# A minibinder against a Thermoprotei methyltransferase

The target is a methyltransferase from Thermoprotei.

Target sequence: MGCRVKEYYRPSKEVCIKGLNISLGSSKLVIDVYECVYLPSDDTYLLIDAVLSDLRGSLSGVKALEIGSGSGLVSLVLAHYGAEVISIDISPHAVYNTLINSLMNRLNAIDVIQGHGTSMIRSSRLFDLIVFNPPYLPCEDSDDWLDISWCGGRGGVDVLCGVVEGLSKLLKCGGYLYVVLSSLGDVGRALNELHRVGFRCVLKSLKHIFFEDIAVYRCVNEC

Starting binder: MPDFDFDDFDFDNDDDFIEALENGPPQDTFRVLRALRAVKEGNFDEAEFRLERILELAPDPLADALDEFLEEHFGRGNPPTFEELKDLFEQFA

The two are predicted to dock like this:
Amino acid sequence: MGCRVKEYYRPSKEVCIKGLNISLGSSKLVIDVYECVYLPSDDTYLLIDAVLSDLRGSLSGVKALEIGSGSGLVSLVLAHYGAEVISIDISPHAVYNTLINSLMNRLNAIDVIQGHGTSMIRSSRLFDLIVFNPPYLPCEDSDDWLDISWCGGRGGVDVLCGVVEGLSKLLKCGGYLYVVLSSLGDVGRALNELHRVGFRCVLKSLKHIFFEDIAVYRCVNEC
Amino acid sequence: MPDFDFDDFDFDNDDDFIEALENGPPQDTFRVLRALRAVKEGNFDEAEFRLERILELAPDPLADALDEFLEEHFGRGNPPTFEELKDLFEQFA
């Protein structure tokens, strides 16, 4: 019954949420959320809304990267609007979940890579758009896939800070990164690291949740 | 790529694809299977997308062969047959 990391790659076949409906104007997506996969939550929807609020009709011709696809919902939304999407997730459960959901919704312009960070993609300046909901809670060391989906390391930002150079390399000049940050983490350190590698970030959206602010920043790659 | 028997795979059966994800070949092989199905179904826009993803992640010998294959077939408006694509991947299995 555990989500232990040390098993061979064999994703769980158990569905936690079956048939979750996501409305997109007059269309909808239907997704399953599998065991050991982060359930779409306020941060997920805030990220989607931030991207869609900047949308001017469609994402046709847009090459998009999602880091940490989870159930695949964000990738599926991007592909629904016409993007070609590459998704990366370290969790075999998330990779499986994203692929199954892409098949279920007949969204063929999605490819998913199991991997850590972005080093498996060699081309520079490939993407117009990157979306990233990093694990942002201050905690460390986990051998559980579900805990890994929310544990961001020291100050809740080690995962993000570990990949910022890769994000800068992969995103076209003038391209956009949408990233989720939480007030529970070290937002200042995260923004400083993004700035150091050439991003200029503005607060795009904010949601107050009891003891936490969840924010989406839109960052342009100034190269 | 791991050695995979493309002749034993039922490309018309979604359950075979799901099983391949769960218990079978690595993700690289899964990408190849989806590209082959796309060609078999005549979904050449999807086939091209998948082959470009495989090219980007492939070691140099396969990447060079795929680059040539993509130009020869898609660059010239001459979509490949299923057997042509299968034969390409079998060279590198």
């Amino acid at each position: 019954m555990g989500c232990r990391v040390k098993e061979y790659y064999r994703p769980s076949k158990e569905v936690c949420i079956k048939g979750l409906n996501i409305s997109l104007g007059s269309s909808k997506l239907v997704i399953d959320v599998y065991e050991c996969v982060y359930l779409p939550s306020d941060d997920t929807y805030l990220l989607i809304d931030a991207v869609l609020s900047d949308l001017r009709g469609s994402l046709s011709g847009v090459k998009a990267l999602e880091i940490g696809s989870g159930s695949g919902l964000v990738s599926l939304v991007l592909a629904h609007y016409g993007a070609e999407v590459i998704s990366i997730d370290i969790s075999p459960h998330a990779v499986y979940n994203t692929l199954i959901n892409s098949l279920m919704n007949r969204l063929n312009a999605i490819d998913v890579i199991q991997g850590h960070g972005t080093s498996m993609i060699r081309s520079s300046r490939l993407f117009d758009l990157i979306v990233f909901n990093p694990p942002y809670l201050p905690c460390e060391d986990s051998d559980d896939w579900l805990d890994i989906s929310w544990c961001g390391g020291r100050g809740g930002v080690d995962v993000l800070c570990g990949v910022v150079e890769g994000l800068s390399k992969l995103l076209k000049c003038g391209g956009y990164l949408y990233v989720v940050l939480s007030s529970l983490g070290d937002v200042g350190r995260a923004l400083n690291e993004l700035h150091r590698v050439g991003f200029r970030c503005v607060l795009k959206s904010l949601k107050h949740i009891f003891f936490e602010d969840i924010a989406v920043y839109r960052c342009v790659n100034e190269c | 790529m791991p050695d995979f028997d493309f002749d034993d795979f039922d490309f018309d059966n979604d359950d075979d694809f799901i099983e391949a994800l769960e218990n079978g070949p690595p993700q690289d092989t899964f990408r190849v299977l989806r590209a082959l199905r796309a060609v078999k179904e005549g979904n050449f826009d999807e086939a091209e997308f998948r082959l470009e993803r495989i090219l980007e992640l492939a070691p140099d010998p396969l990447a060079d062969a795929l680059d040539e294959f993509l130009e020869e077939h898609f660059g010239r408006g001459n979509p490949p047959t299923f057997e042509e694509l299968k034969d390409l991947f079998e060279q590198f299995a």

All structures and binding effects here are computed predictions, not experimental measurements.

## The binder's third helix

Step 1. If you make E56S in the starting binder, predicted binding goes down. The binder's Glu56, in helix 3, hydrogen-bonds to Ser123 in a target loop. Serine may be too short to reach that partner, although the variant cannot be placed on the target reliably enough to tell. The starting design remains the incumbent, the best design so far.

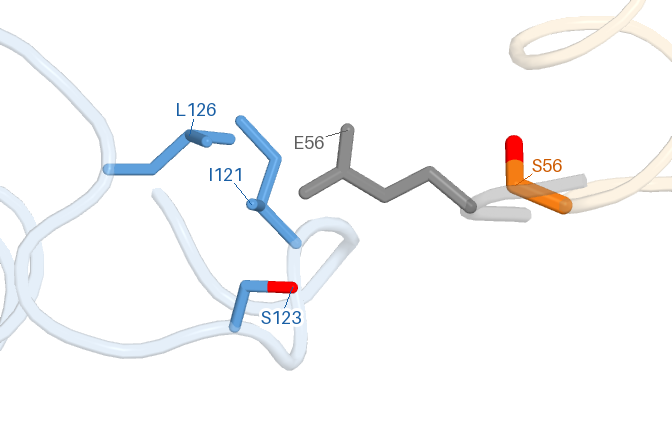
E56S beside target Ile121, Ser123 and Leu126, with the old side chain gray, the new one orange and target residues blue. Dashes in these pictures mark polar contacts in a single prediction; a bond that most other predictions lack is treated as absent in the text.

Step 2. Swapped into the incumbent, F49H and E56F together impair modelled binding. The binder's Phe49 rests against target Glu84, Ala109, Ile110 and Asp111. Histidine offers that patch a smaller, more polar ring, while phenylalanine at 56 cannot make glutamate's side-chain hydrogen bond. With no dependable binding geometry, either could be responsible, and both are dropped.

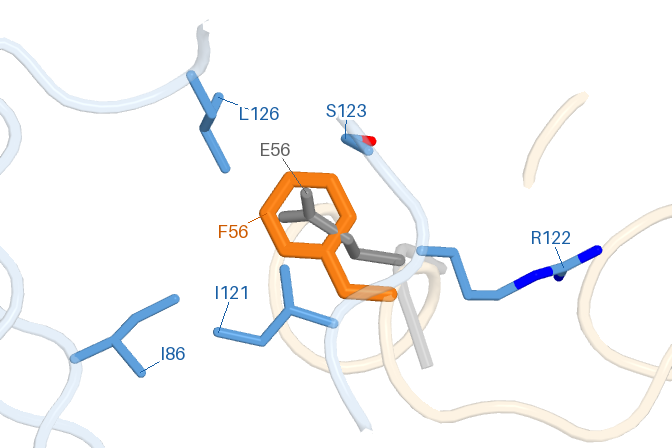
E56F with target Ile86, Ile121, Arg122, Ser123 and Leu126.

## Contacts across helices 1, 2 and 3

Step 3. With Q27V and R31K, predicted affinity sinks below the incumbent's. In binder helix 2, Gln27 lies against target Ile113 and hydrogen-bonds to the backbone of Gln114. The binder's Arg31 forms a salt bridge with target Asp111 and bonds to the backbone of Val112. Valine has no polar side-chain group, and lysine keeps the charge but lacks arginine's spread of hydrogen-bond donors. Lost backbone bonds are thus plausible, though the variant's placement is uncertain. Neither substitution is kept.

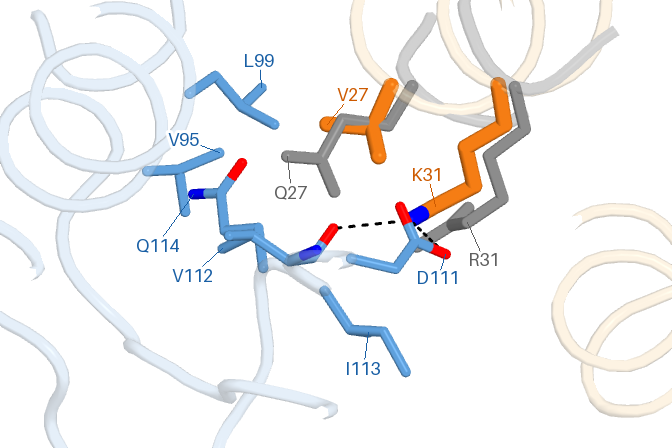
Q27V and R31K with target Val95, Leu99, Asp111, Val112, Ile113 and Gln114.

Step 4. Following N23Y and F49V, computed affinity decreases relative to the incumbent. The binder's Asn23, in helix 1, only grazes target Arg10 and Lys13, whereas its Phe49 covers a broad patch that valine would struggle to fill. The missing ring is a suspect, but without a trustworthy complex the bulky tyrosine cannot be cleared. The pair is discarded.

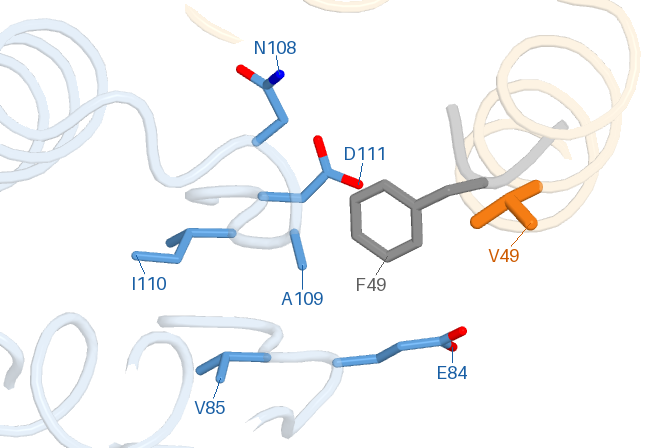
F49V with target Glu84, Val85, Asn108, Ala109, Ile110 and Asp111.

Step 5. If you make F30L alone, binding is predicted to fall. The binder's Phe30, in helix 2, leans on Leu99 in a target helix. The variant finds no convincing bound position, so phenylalanine stays. Since leucine is also hydrophobic, the ring's reach or shape probably matters.

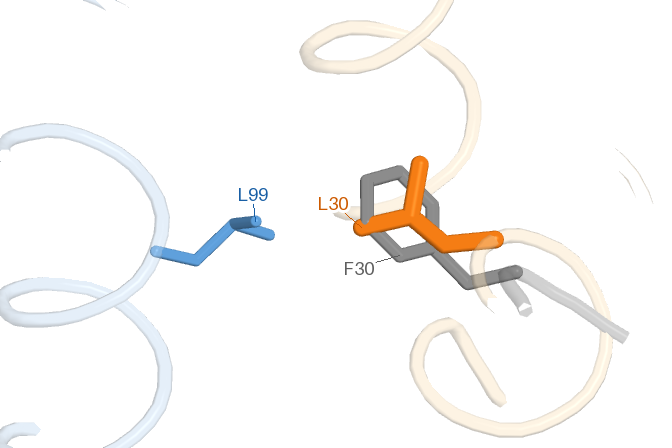
F30L beside target Leu99.

Step 6. Introduced into the incumbent, F49Y and R50Y weaken predicted binding. The binder's Arg50, in helix 3, hydrogen-bonds to the target backbone at Asn108 and Ile110, an arrangement tyrosine is unlikely to reproduce. At binder position 49, tyrosine keeps the ring but adds a hydroxyl that needs room and a partner. The new contacts are unresolved and the effects inseparable, and the incumbent stands.

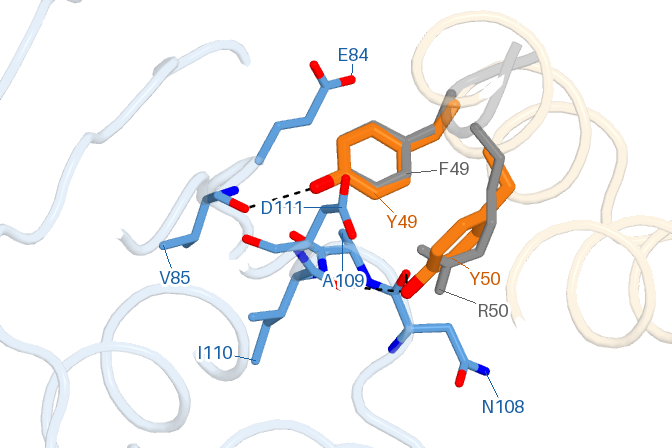
F49Y and R50Y with target Glu84, Val85, Asn108, Ala109, Ile110 and Asp111.

Step 7. The variant carrying L21F and E56F has an expected affinity below the incumbent's. The binder's Leu21, in helix 1, nestles against target Tyr96 and Leu99. A rigid ring might crowd that site, and E56F again removes the group that bonds to target Ser123. No reliable complex emerges to distinguish these explanations, and neither substitution goes forward.

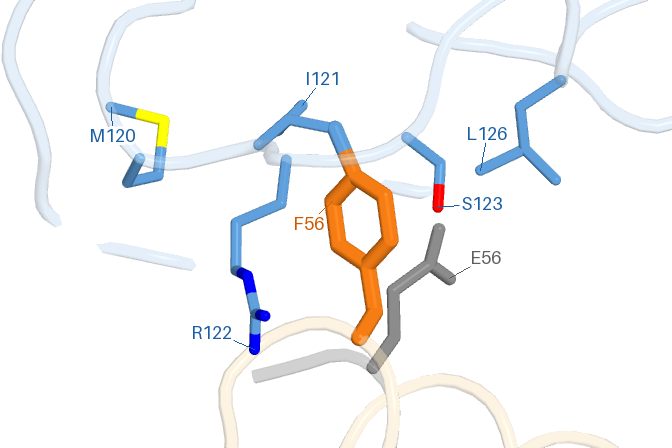
E56F with target Met120, Ile121, Arg122, Ser123 and Leu126.

## The target strands around Ile86 and Ile113

Step 8. Following Q27N and R53W, predicted affinity increases greatly over the incumbent's. The binder's Arg53, in helix 3, lies against target Ile86 and Asp111, with its positive charge close to that of target Lys63. Tryptophan removes this pairing of like charges and spreads over target Ile86, Ile113, Ile121, Leu126 and Phe127, a hydrophobic patch well suited to a large aromatic ring.

The binder's shorter Asn27 bonds to the target backbone at Val112 instead of Gln114. Elsewhere, binder Leu21 gains packing with target Ile100, binder Phe49 reaches target Ile86, and binder Glu56 adds a backbone hydrogen bond with target Arg122. The double variant becomes the incumbent.

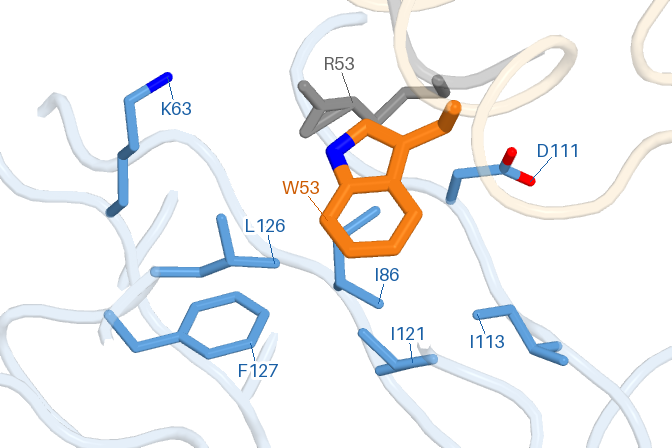
R53W with target Lys63, Ile86, Asp111, Ile113, Ile121, Leu126 and Phe127.

Step 9. If you make N27Q in this new incumbent, predicted binding stays about level. The binder's Asn27 bond to the target's Val112 backbone gives way to glancing contact with Val95 and Val112. This variant differs from the start only by R53W, so it isolates tryptophan as the main source of the previous gain. The incumbent keeps Asn27.

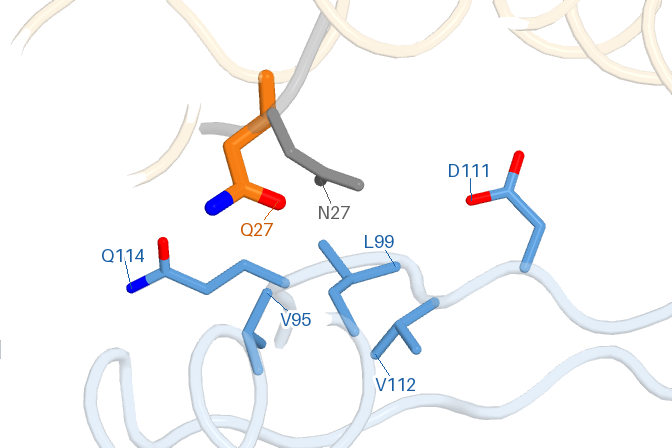
N27Q with target Val95, Leu99, Asp111, Val112 and Gln114.

## The target surfaces around Leu99 and Ile110

Step 10. Swapped into the incumbent, L21Q severely impairs modelled binding. The binder's Leu21 fits against target Tyr96, Leu99 and Ile100, but glutamine retains only Leu99. Binder Glu22 and Asn27 also lose their hydrogen bonds to target Tyr96 and Val112, and binder Trp53 loses target Ile113. A polar amide on this hydrophobic surface seems to unsettle the wider interface. Leucine stays.

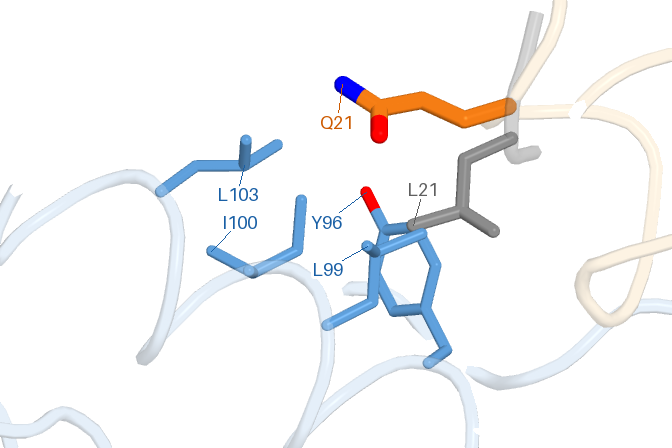
L21Q with target Tyr96, Leu99, Ile100 and Leu103.

Step 11. With F30M and F49S, computed affinity sinks far below the incumbent's. The binder's Met30 only brushes target Leu99, and its Ser49 trades the ring's broad packing for a hydrogen bond to target Glu84. Binder Asn27 and Arg50 lose their bonds to the target backbone at Val112 and Ile110, and binder Glu46 leaves target Asn108.

New contacts do appear: binder Pro25 meets target Tyr9, and binder Arg34 bonds to target Ser102 and the Ile110 backbone. They apparently cannot repay the lost packing, though the cost cannot be divided between the substitutions. Both are rejected.

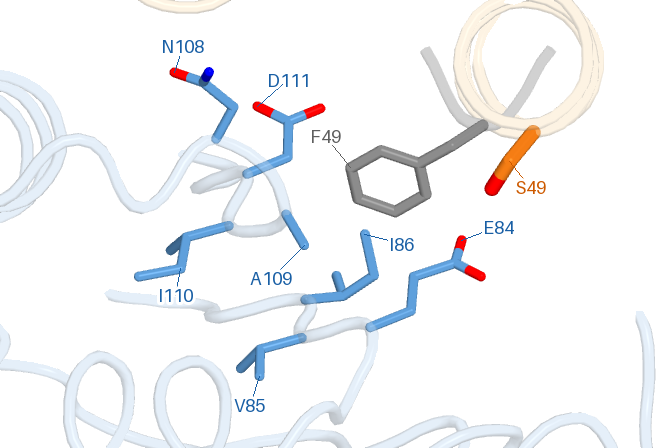
F49S with target Glu84, Val85, Ile86, Asn108, Ala109, Ile110 and Asp111.

## Binder position 50 and the interface rim

Step 12. Following R50Q, predicted affinity decreases sharply from the incumbent's. The binder's Arg50 bonds to the target backbone at Asn108 and Ile110. Glutamine can also donate hydrogen bonds, but it is shorter and neutral, which may be why the variant has no well-defined bound arrangement. Arginine is retained.

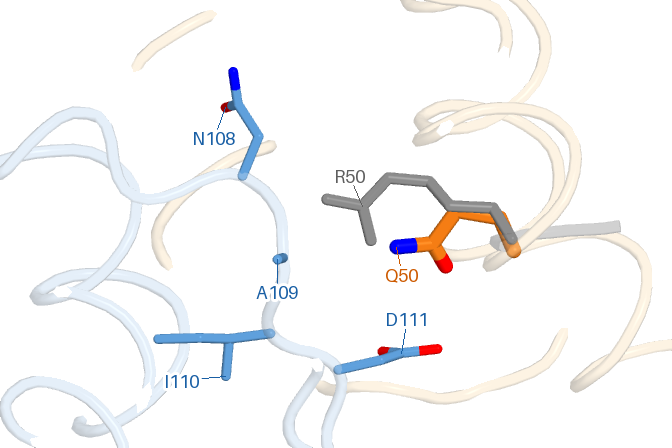
R50Q, with the variant superimposed on the earlier design's pose, beside target Asn108, Ala109, Ile110 and Asp111.

Step 13. If you make P25S, modelled binding stays essentially put. The binder's Pro25, in the loop between helices 1 and 2, only skims target Tyr9 and Gln114, and serine makes no lasting contact. Little seems to be lost or gained, and the incumbent is unchanged.

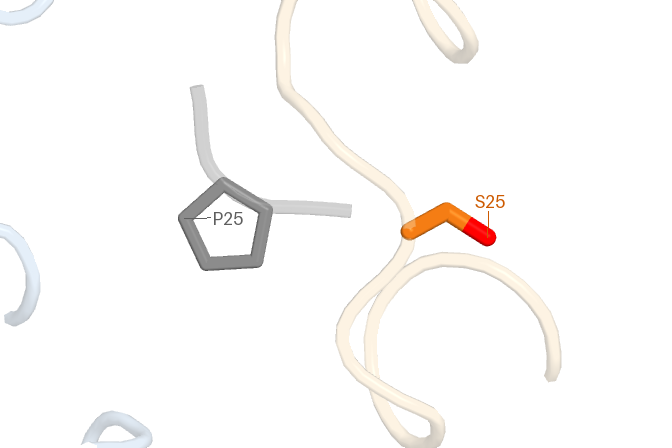
P25S, with the old binder superimposed on the new pose and no target residue close enough to draw.

Step 14. Placed in the incumbent, R50N greatly impairs predicted binding. Asparagine is shorter still than glutamine, and again the binder cannot be positioned with confidence. Both results suggest that bonding to the target backbone at Asn108 and Ile110 depends on arginine's reach, its charged tip or both. Arg50 stays in the binder.

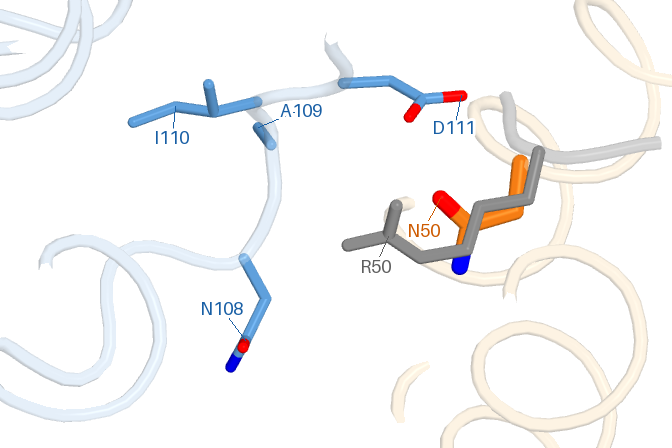
R50N with target Asn108, Ala109, Ile110 and Asp111.

Step 15. The P25I variant's predicted affinity rises above the incumbent's. Isoleucine gives up proline's faint touch on target Tyr9 and Gln114 and makes no persistent contact itself. Binder Asn27 gains a bond to the target's Gln114 backbone, while binder Glu22 loses its bond to target Tyr96 and binder Ala58 its backbone bond with target Arg122.

These contacts do not clearly explain the gain. Isoleucine may alter the loop's preferred shape, but removing proline cannot be the whole story, since serine brings no benefit. This variant becomes the incumbent.

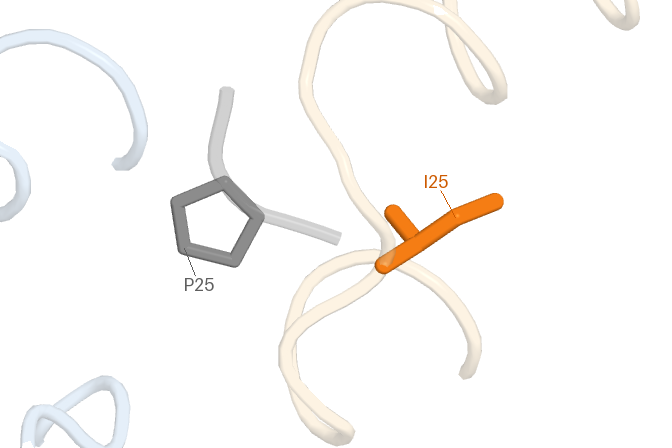
P25I, with the old binder superimposed on the new pose and no target residue near enough to show.

Step 16. Following D60H, computed affinity is roughly maintained. The binder's Asp60, in helix 4, has only marginal contact with target Arg122, and histidine finds no regular partner. Binder Arg50 gains a salt bridge to target Asp111, and binder Ala58 regains its backbone bond with target Arg122, showing that added contacts need not improve a prediction. The incumbent keeps Asp60.

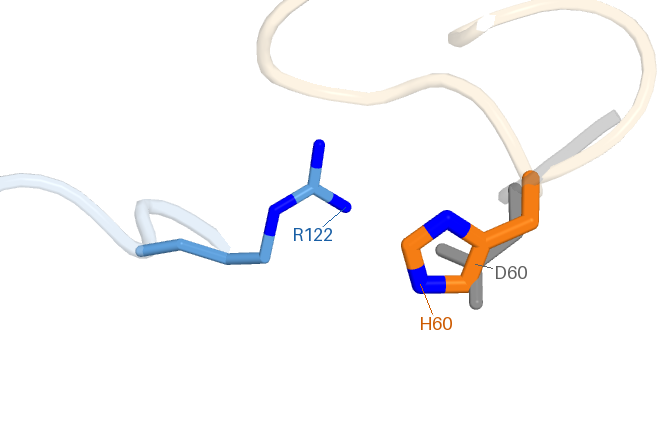
D60H beside target Arg122.

## The whole interface

The best design carries P25I, Q27N and R53W. It is predicted to bind far better than the start, with a confidently modelled interface.

Final binder: MPDFDFDDFDFDNDDDFIEALENGIPNDTFRVLRALRAVKEGNFDEAEFRLEWILELAPDPLADALDEFLEEHFGRGNPPTFEELKDLFEQFA

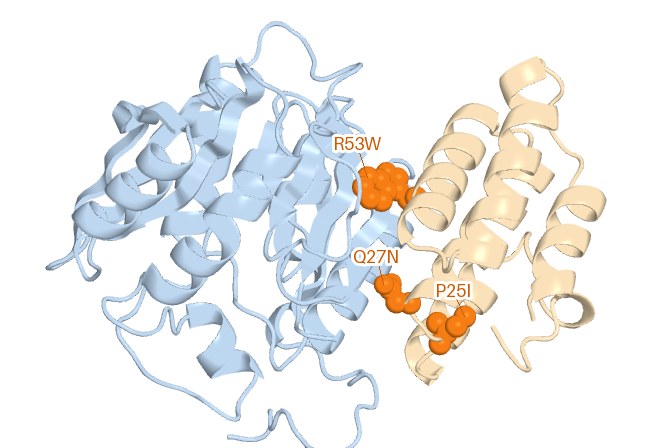
The final complex, with the target pale blue, the binder pale orange and the side chains changed by P25I, Q27N and R53W as orange spheres.

Above all, the predictions favor tryptophan at binder position 53, covering the target's hydrophobic patch around Ile86, Ile113 and Phe127. They also favor leucine at 21 and phenylalanine at 30 against the target's Leu99 helix, arginine at 50 to reach the target backbone, and glutamate at 56 beside target Ser123. The binder's Phe49 and Arg31 look worth keeping, although neither is ever changed alone. Binder position 27 accepts asparagine or glutamine, 60 accepts aspartate or histidine, and 25 prefers isoleucine for unclear reasons.

The predictions argue against placing positive charge beside target Lys63, making the binder's core packing residues smaller or more polar, and shortening the hydrogen-bonding side chains at binder positions 50 and 56.